# Exploring a nanobody interface, one round at a time

The target is an HPF/RaiA family ribosome-associated protein from Rhizobacter sp.

Target sequence: MQIDIRPSNLALQPEHAERIMRRASFALSRLSSRIRRVEVRLADVNGPRGGIDKRCRVLLHLDRGDPMLVEEKGSDLLALIDRVMDRVGRAVHKRLGLVTQARHASRSDRLLAVA

Starting nanobody, numbered sequentially along its chain: QVQLVESGGGLVQAGDSLRLSCAASGRTGELQMNGWFRQALGKEREFVAVIFSLSGSTYYTDSVKGRFTISRDNAKNTVYLQMNSLKPEDTAVYYCARMELTTDDNGEHFRLIDYWGQGTQVTVSS

Backbone model:
């Protein structure tokens, strides 16, 4: 699995990169053989009202089927990364978990999501 | 390319200890995550433990907390999983994994790539 991270109009700090790495490992690593590429686009979008000025867009390419798109907005970049990656993990699990859910729908996936 | 080789698996009795090793060659990234996953027969692969290079932070799945310890020896480029008080439910193939961060030639975007070992069997008899 390869994850490309493309910041726009913001500087990616080491803590942000480690957070993405951590969330990706929990959400995606056990399904790595089914994931060809993930594109993460982080932007400062200059949204002055409500303090919502960050956007995170994740485009996920599976080994088969249409790509998946998840987008979130927020003011806190770390919280935004957490929310977007949680949604990505759930979306991938639903797409692939429905295929395998009858055999292995288990509490282990929920435990990884908590960590 | 990074290559990962696990060792230290085997057959033990409940309550015993084992230490798994994951030796890596060809390190290229500054930021890295090293971890252990396991897969029991007929089950999906599950997360066990992870250590991050920047923060030194460790994370464990609940069923191993207090029994398993992940550590890293940078000089040997090796990651360890100390497994104490082993239970039959710990029986699985254990895989080491590494995720590395690199930047492109322009430094404008970043790339994470994961690497996986071939696995080592751990069997805990009742």
């Amino acid at each position: 699995m390869q994850i490309d991270i493309r910041p726009s109009n913001l500087a990616l700090q080491p803590e942000h990169a480690e957070r993405i790495m951590r969330r990706a490992s929990f959400a995606l690593s056990r399904l790595s053989s089914r994931i060809r590429r993930v594109e993460v686009r982080l932007a400062d979008v200059n949204g002055p009202r409500g303090g919502i000025d960050k956007r995170c867009r994740v485009l996920l390419h599976l080994d088969r089927g249409d790509p998946m798109l998840v987008e979130e907005k927020g003011s806190d970049l770390l919280a935004l990364i957490d929310r977007v990656m949680d949604r990505v993990g759930r979306a991938v699990h639903k797409r692939l978990g429905l295929v395998t859910q009858a055999r292995h729908a288990s509490r282990s996936d929920r435990l990884l999501a908590v960590a | 390319q990074v290559q990962l080789v696990e060792s230290g698996g085997g057959l033990v009795q409940a309550g015993d200890s084992l230490r798994l090793s994951c030796a890596a060659s060809g390190r290229t990234g500054e930021l890295q995550m090293n971890g252990w996953f396991r897969q029991a027969l007929g089950k999906e692969r599950e997360f066990v433990a992870v250590i991050f290079s920047l923060s030194g932070s460790t994370y464990y799945t609940d069923s191993v907390k207090g029994r398993f310890t992940i550590s890293r020896d940078n000089a040997k480029n090796t990651v360890y999983l100390q497994m104490n008080s082993l239970k039959p439910e710990d029986t699985a193939v254990y895989y080491c994994a590494r995720m590395e961060l690199t930047t492109d030639d322009n430094g404008e975007h970043f790339r994470l790539i994961d690497y996986w070992g071939q696995g080592t069997q751990v069997t805990v008899s009742s």

All structures and binding effects here are predictions, not measurements, and may be mistaken.

## Round 1: Q32T

What does Q32T do in the binder's CDR1? Predicted binding is stronger, and this design becomes the incumbent. The shorter, branched threonine only grazes target M21, as glutamine did. Elsewhere, binder L31 gains contact with target P14, and binder Y59 lies against target R107 and hydrogen-bonds to it, so the benefit may be indirect.

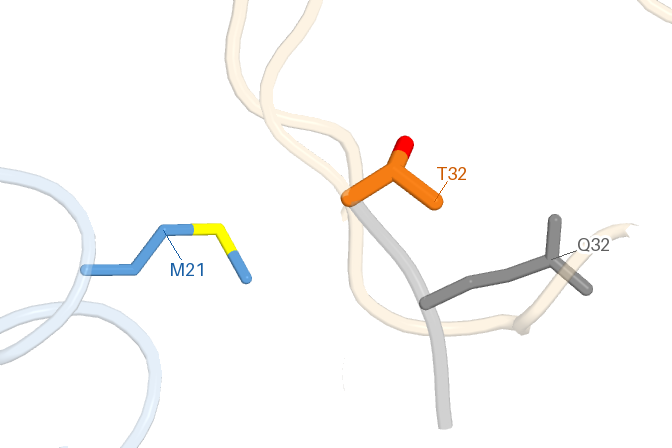
Q32T beside target M21, with the old side chain gray, the new one orange and target residues blue. Each close-up shows one of several predicted models, with close polar atoms joined by dashes; the description keeps to bonds found in a majority of the models.

## Round 2: S57D

How does a negative charge in CDR2, S57D, fare? Predicted affinity falls sharply. Binder S57 hydrogen-bonded to target R107, and aspartate might seem a natural partner for arginine. Yet the variant cannot be placed reliably on the target, which suggests that complementary charge alone is not enough here.

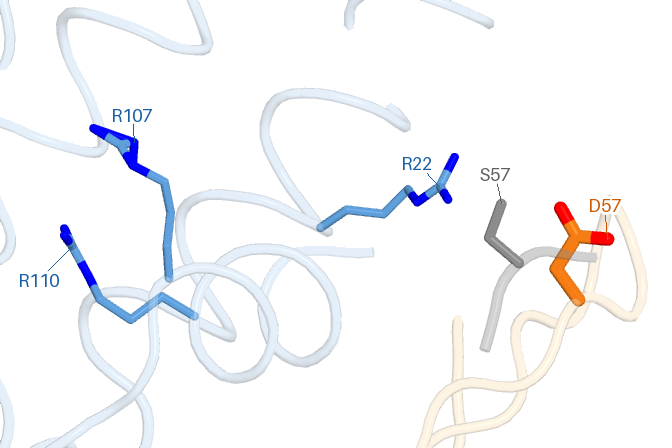
S57D with target R22, R107 and R110.

## Round 3: I113T

What follows from I113T, a polar substitution in CDR3? It scores below the incumbent. Isoleucine brushed target M1 and Q2, while threonine brushes only M1, and binder Y59 loses its contacts with target R107. Such light local contacts do little to explain the drop.

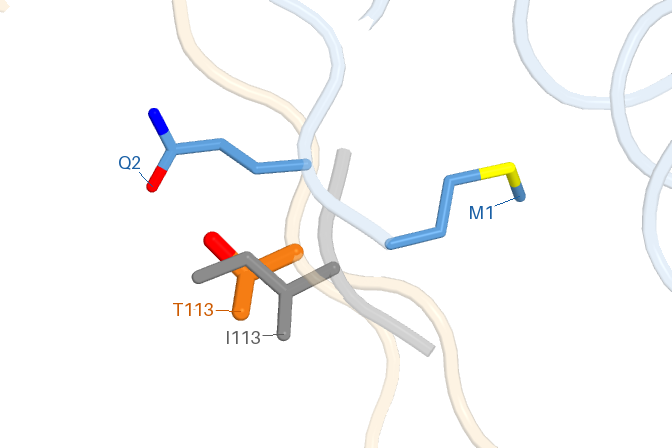
I113T with target M1 and Q2.

## Round 4: S55D and S57D

What if CDR2 takes S55D and S57D together? Predicted binding is much weaker, and no dependable complex emerges. Binder S55 hydrogen-bonded to target E18, so an aspartate there would plausibly be repelled. However, S57D was already very costly alone, leaving the contribution of S55D unknown.

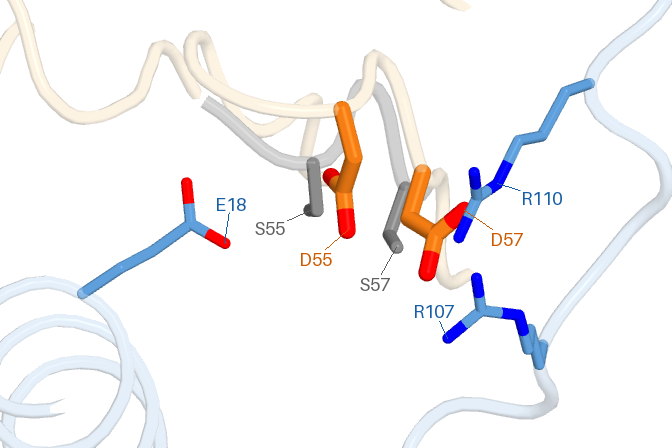
S55D and S57D laid onto the earlier design's pose, with target E18, R107 and R110.

## Round 5: S55Q

And S55Q, which is polar but uncharged? It is far inferior by the score. Serine bonded to target E18 through both backbone and side chain, whereas glutamine finds no lasting partner. The binder shifts, its L31 leaving target P14 and E18 and its F47 leaving target F26. A short hydrogen-bond donor appears to fit this spot better than a long one.

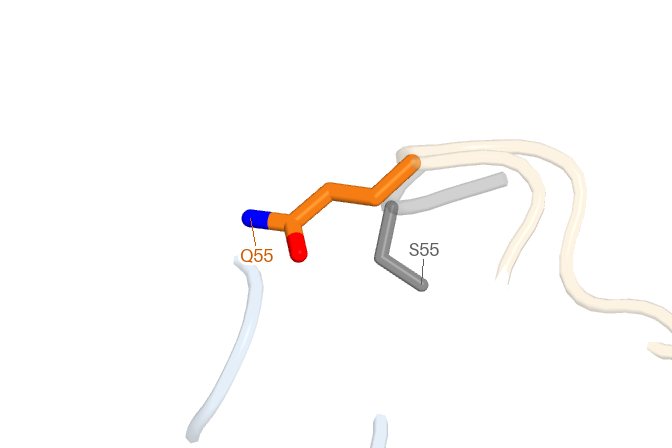
S55Q, with the old binder laid onto the new pose and no target residue near enough to draw.

## Round 6: L54I

Does swapping isomers in CDR2, L54I, make a difference? Predicted binding is greatly reduced. Leucine rested against P14 and E18 on the target's helix. Isoleucine keeps P14 and the backbone hydrogen bond to E18, but no longer nestles against E18, perhaps because it branches closer to the backbone. Binder L31 also loses target P14, and framework residues F37 and E44 lose their contact and salt bridge, respectively, with target R30.

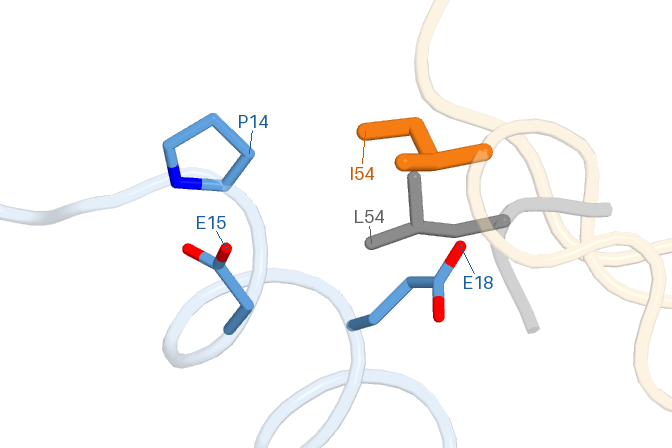
L54I with target P14, E15 and E18.

## Round 7: S57V and Y59I

How does CDR2 respond to the aliphatic pair S57V and Y59I? The variant scores far below the incumbent and has no trustworthy binding pose. Binder S57 hydrogen-bonded to target R107, while Y59 bonded to target R22 and R107 and also lay against F26 and S106. Neither new side chain can form hydrogen bonds, and the aromatic ring is gone, but the blame cannot be divided.

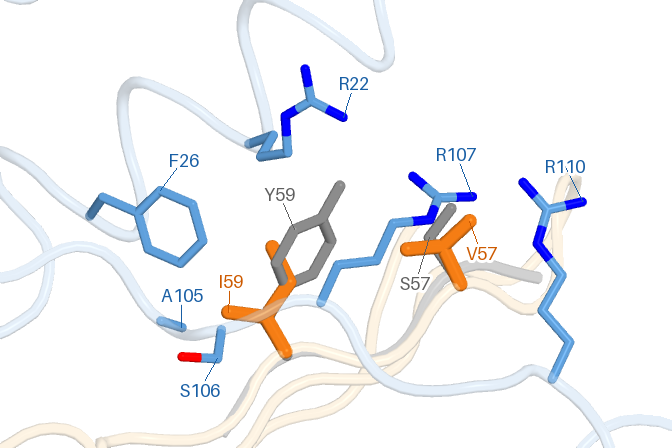
S57V and Y59I laid onto the earlier design's pose, with target R22, F26, S106, R107 and nearby residues.

## Round 8: T32Q and E100N

What happens when T32Q restores the original CDR1 and E100N removes a CDR3 charge? Predicted affinity rises, giving a new incumbent. Binder Q32 still only skims target M21, and N100 loses the faint touch that glutamate had there. The contacts gained in round 1 disappear, so they are evidently dispensable.

This design differs from the start only by E100N, which therefore earns the credit for the gain over the start. The contacts do not show why.

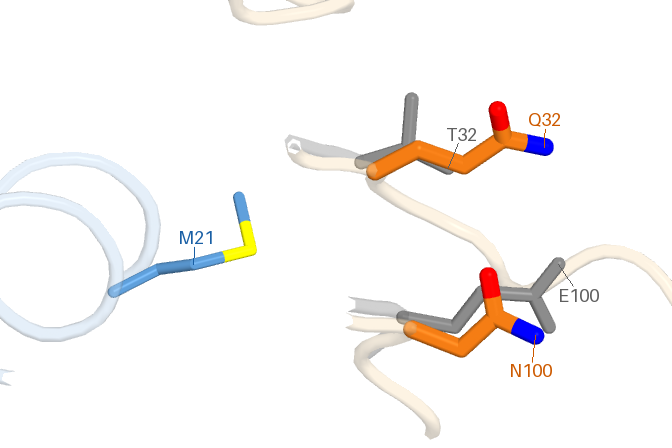
T32Q and E100N with target M21.

## Round 9: T58I and L112I

What comes of T58I in CDR2 with L112I in CDR3? Predicted binding is improved, and both mutations are carried forward. Binder position 58 makes no persistent target contact before or after. Binder I112 keeps leucine's backbone pairing with target I3 and its hydrophobic contacts with I3 and M21, but gives up I5. Meanwhile, binder M99 gains target A24 and binder F37 loses target R30.

Isoleucine favors extended backbones, which may suit pairing with a target strand, though neither mutation is tested alone.

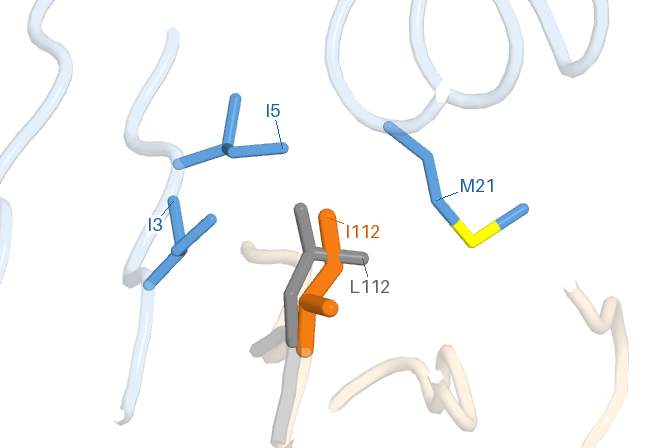
L112I with target I3, I5 and M21.

## Round 10: L54K

How does a positive charge in CDR2, L54K, compare? Predicted binding is far weaker. Lysine could in principle pair with target E18, but it holds neither that residue nor P14. Binder S55 loses its backbone hydrogen bond to E18 too, and a new contact between binder L101 and target M21 does not compensate. Together with round 6, this suggests that leucine's particular shape matters.

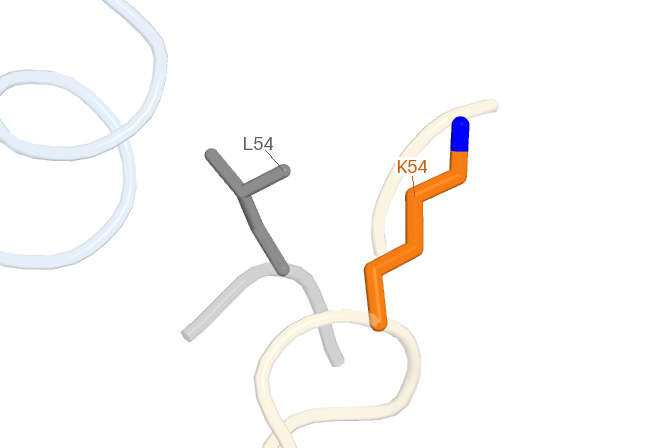
L54K, with the old binder laid onto the new pose and no target residue close enough to show.

## Round 11: F52K and S53V

What about F52K and S53V, side by side in CDR2? Predicted affinity drops steeply, and the binder's placement becomes uncertain. Binder F52 spread its ring across target E18, M21 and R22, whereas S53 just grazed E18. Trading that broad nonpolar surface for a charge near R22 is the likelier cause, although S53V may contribute.

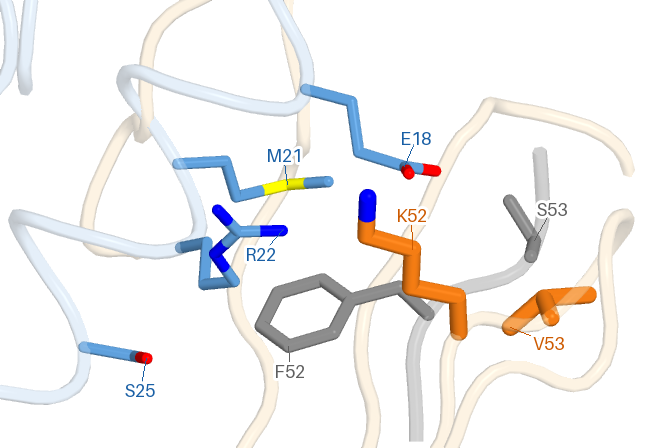
F52K and S53V laid onto the earlier design's pose, with target E18, M21, R22 and S25.

## Round 12: E108S

Does shortening a CDR3 side chain with E108S matter? Predicted binding is essentially unchanged, and the incumbent stays. Glutamate lightly touched target I5 and P7, and serine brushes just P7. Neither length nor charge seems important at this peripheral position.

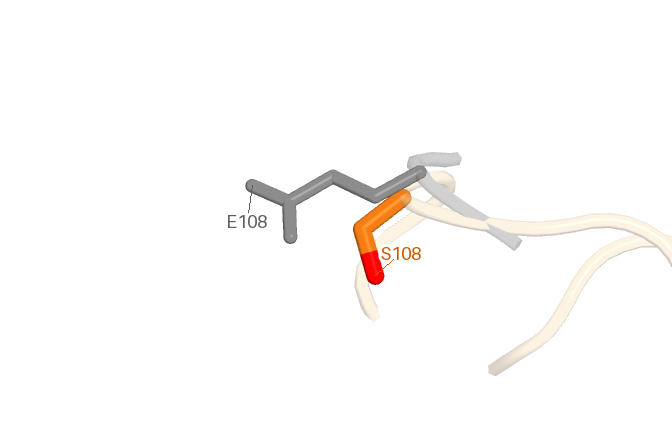
E108S, with the old binder laid onto the new pose and no target residue within drawing range.

## Round 13: I113P

Where does I113P in CDR3 lead? It scores well below the incumbent, with no convincing pose. Binder I113 made only glancing contact with target M1 and Q2, but its neighbors I112 and D114 pair backbone to backbone with target I3 and M1. Proline restricts the backbone and lacks an amide hydrogen, so it may distort this stretch.

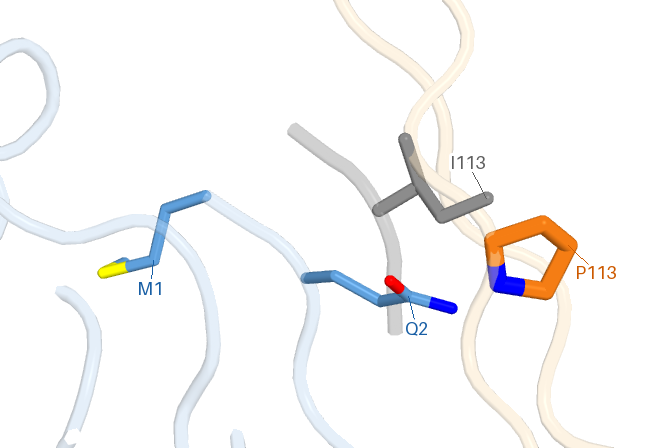
I113P with target M1 and Q2.

## Round 14: H109Y and R111L

What is the effect of combining H109Y and R111L in CDR3? Predicted binding is sharply reduced, and the complex cannot be modelled with confidence. Binder H109 leaned on and hydrogen-bonded to target R6, while binder R111 lay along target Q2 and formed a salt bridge with D4. Leucine cannot make that bridge, and tyrosine may be too large to stand in for histidine. Either change could be responsible.

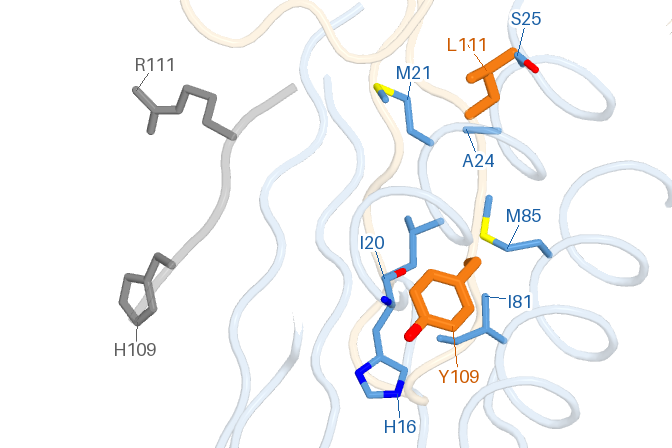
H109Y and R111L laid onto the earlier design's pose, with target residues including H16, I20, M21, A24 and S25.

## Round 15: I112F

How does an aromatic ring in CDR3, I112F, perform? It is markedly inferior by the score. Phenylalanine retains the backbone pairing with target I3 and the contact with M21, but trades side-chain contact with I3 for I5 and A17. Binder M99 moves from target A24 and S25 to I3, and binder R45 loses target R30. Despite some new contacts, the ring seems to crowd its surroundings.

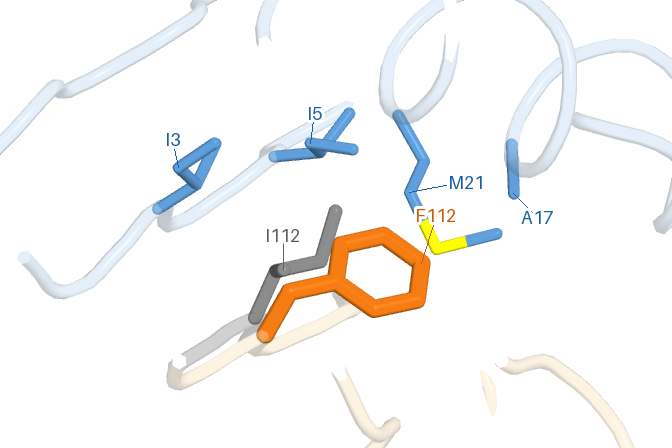
I112F with target I3, I5, A17 and M21.

## Round 16: L31S and I112Y

What do L31S in CDR1 and I112Y in CDR3 do together? Predicted affinity falls, so the incumbent stands. Serine gives up leucine's slight contacts with target P14, E18 and M21. Tyrosine keeps the backbone pairing and touches target I3, I5 and M21, but the binder shifts. Its M99 again leaves target A24 and S25 for I3, and its L101 loses target A17. This echoes the crowding inferred for phenylalanine, though the loss is smaller and L31S may play a part.

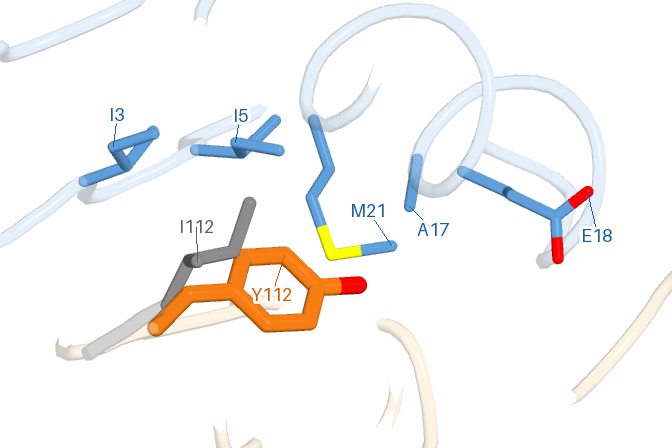
I112Y with target I3, I5, A17, E18 and M21.

## The resulting design

The best design overall comes from round 9 and carries T58I, E100N and L112I. It scores far above the start, and its interface is predicted with confidence.

Final sequence: QVQLVESGGGLVQAGDSLRLSCAASGRTGELQMNGWFRQALGKEREFVAVIFSLSGSIYYTDSVKGRFTISRDNAKNTVYLQMNSLKPEDTAVYYCARMNLTTDDNGEHFRIIDYWGQGTQVTVSS

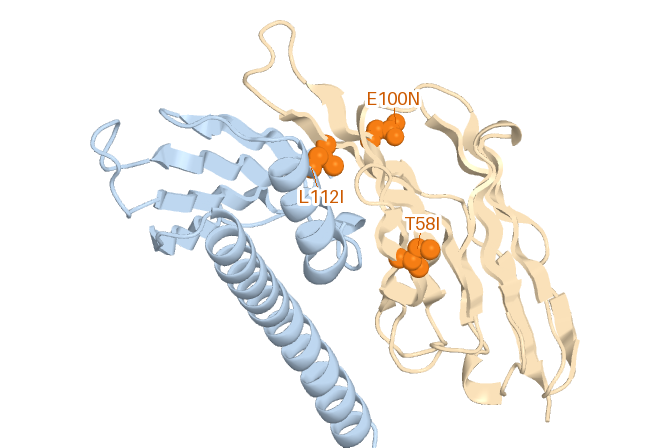
The whole final complex, with the target pale blue, the binder pale orange and side chains that differ from the start as orange spheres.

## What this target wants

Along the target's N-terminal strand, the predictions favor an extended CDR3, with binder F110, I112 and D114 pairing backbones with target I5, I3 and M1. They favor an aliphatic side chain over an aromatic one at binder 112, and isoleucine over threonine or proline at 113. Binder H109 and R111, changed only together, are best kept as polar partners for target R6 and D4.

On the target's helix, the predictions favor aromatic binder F52 and Y59 around M21, R22 and F26, although each is changed only alongside another residue. They favor leucine at binder 54 against target P14 and E18, and small serines at 55 and 57. Binder M33, F47, V50, M99 and W116 add nonpolar contacts whose importance is untested.

At the margins, the predictions prefer asparagine to glutamate at binder 100 and tolerate serine at 108. They argue against adding charge to CDR2 just because an opposite charge is nearby, and against assuming that a similar side chain will fit the same way.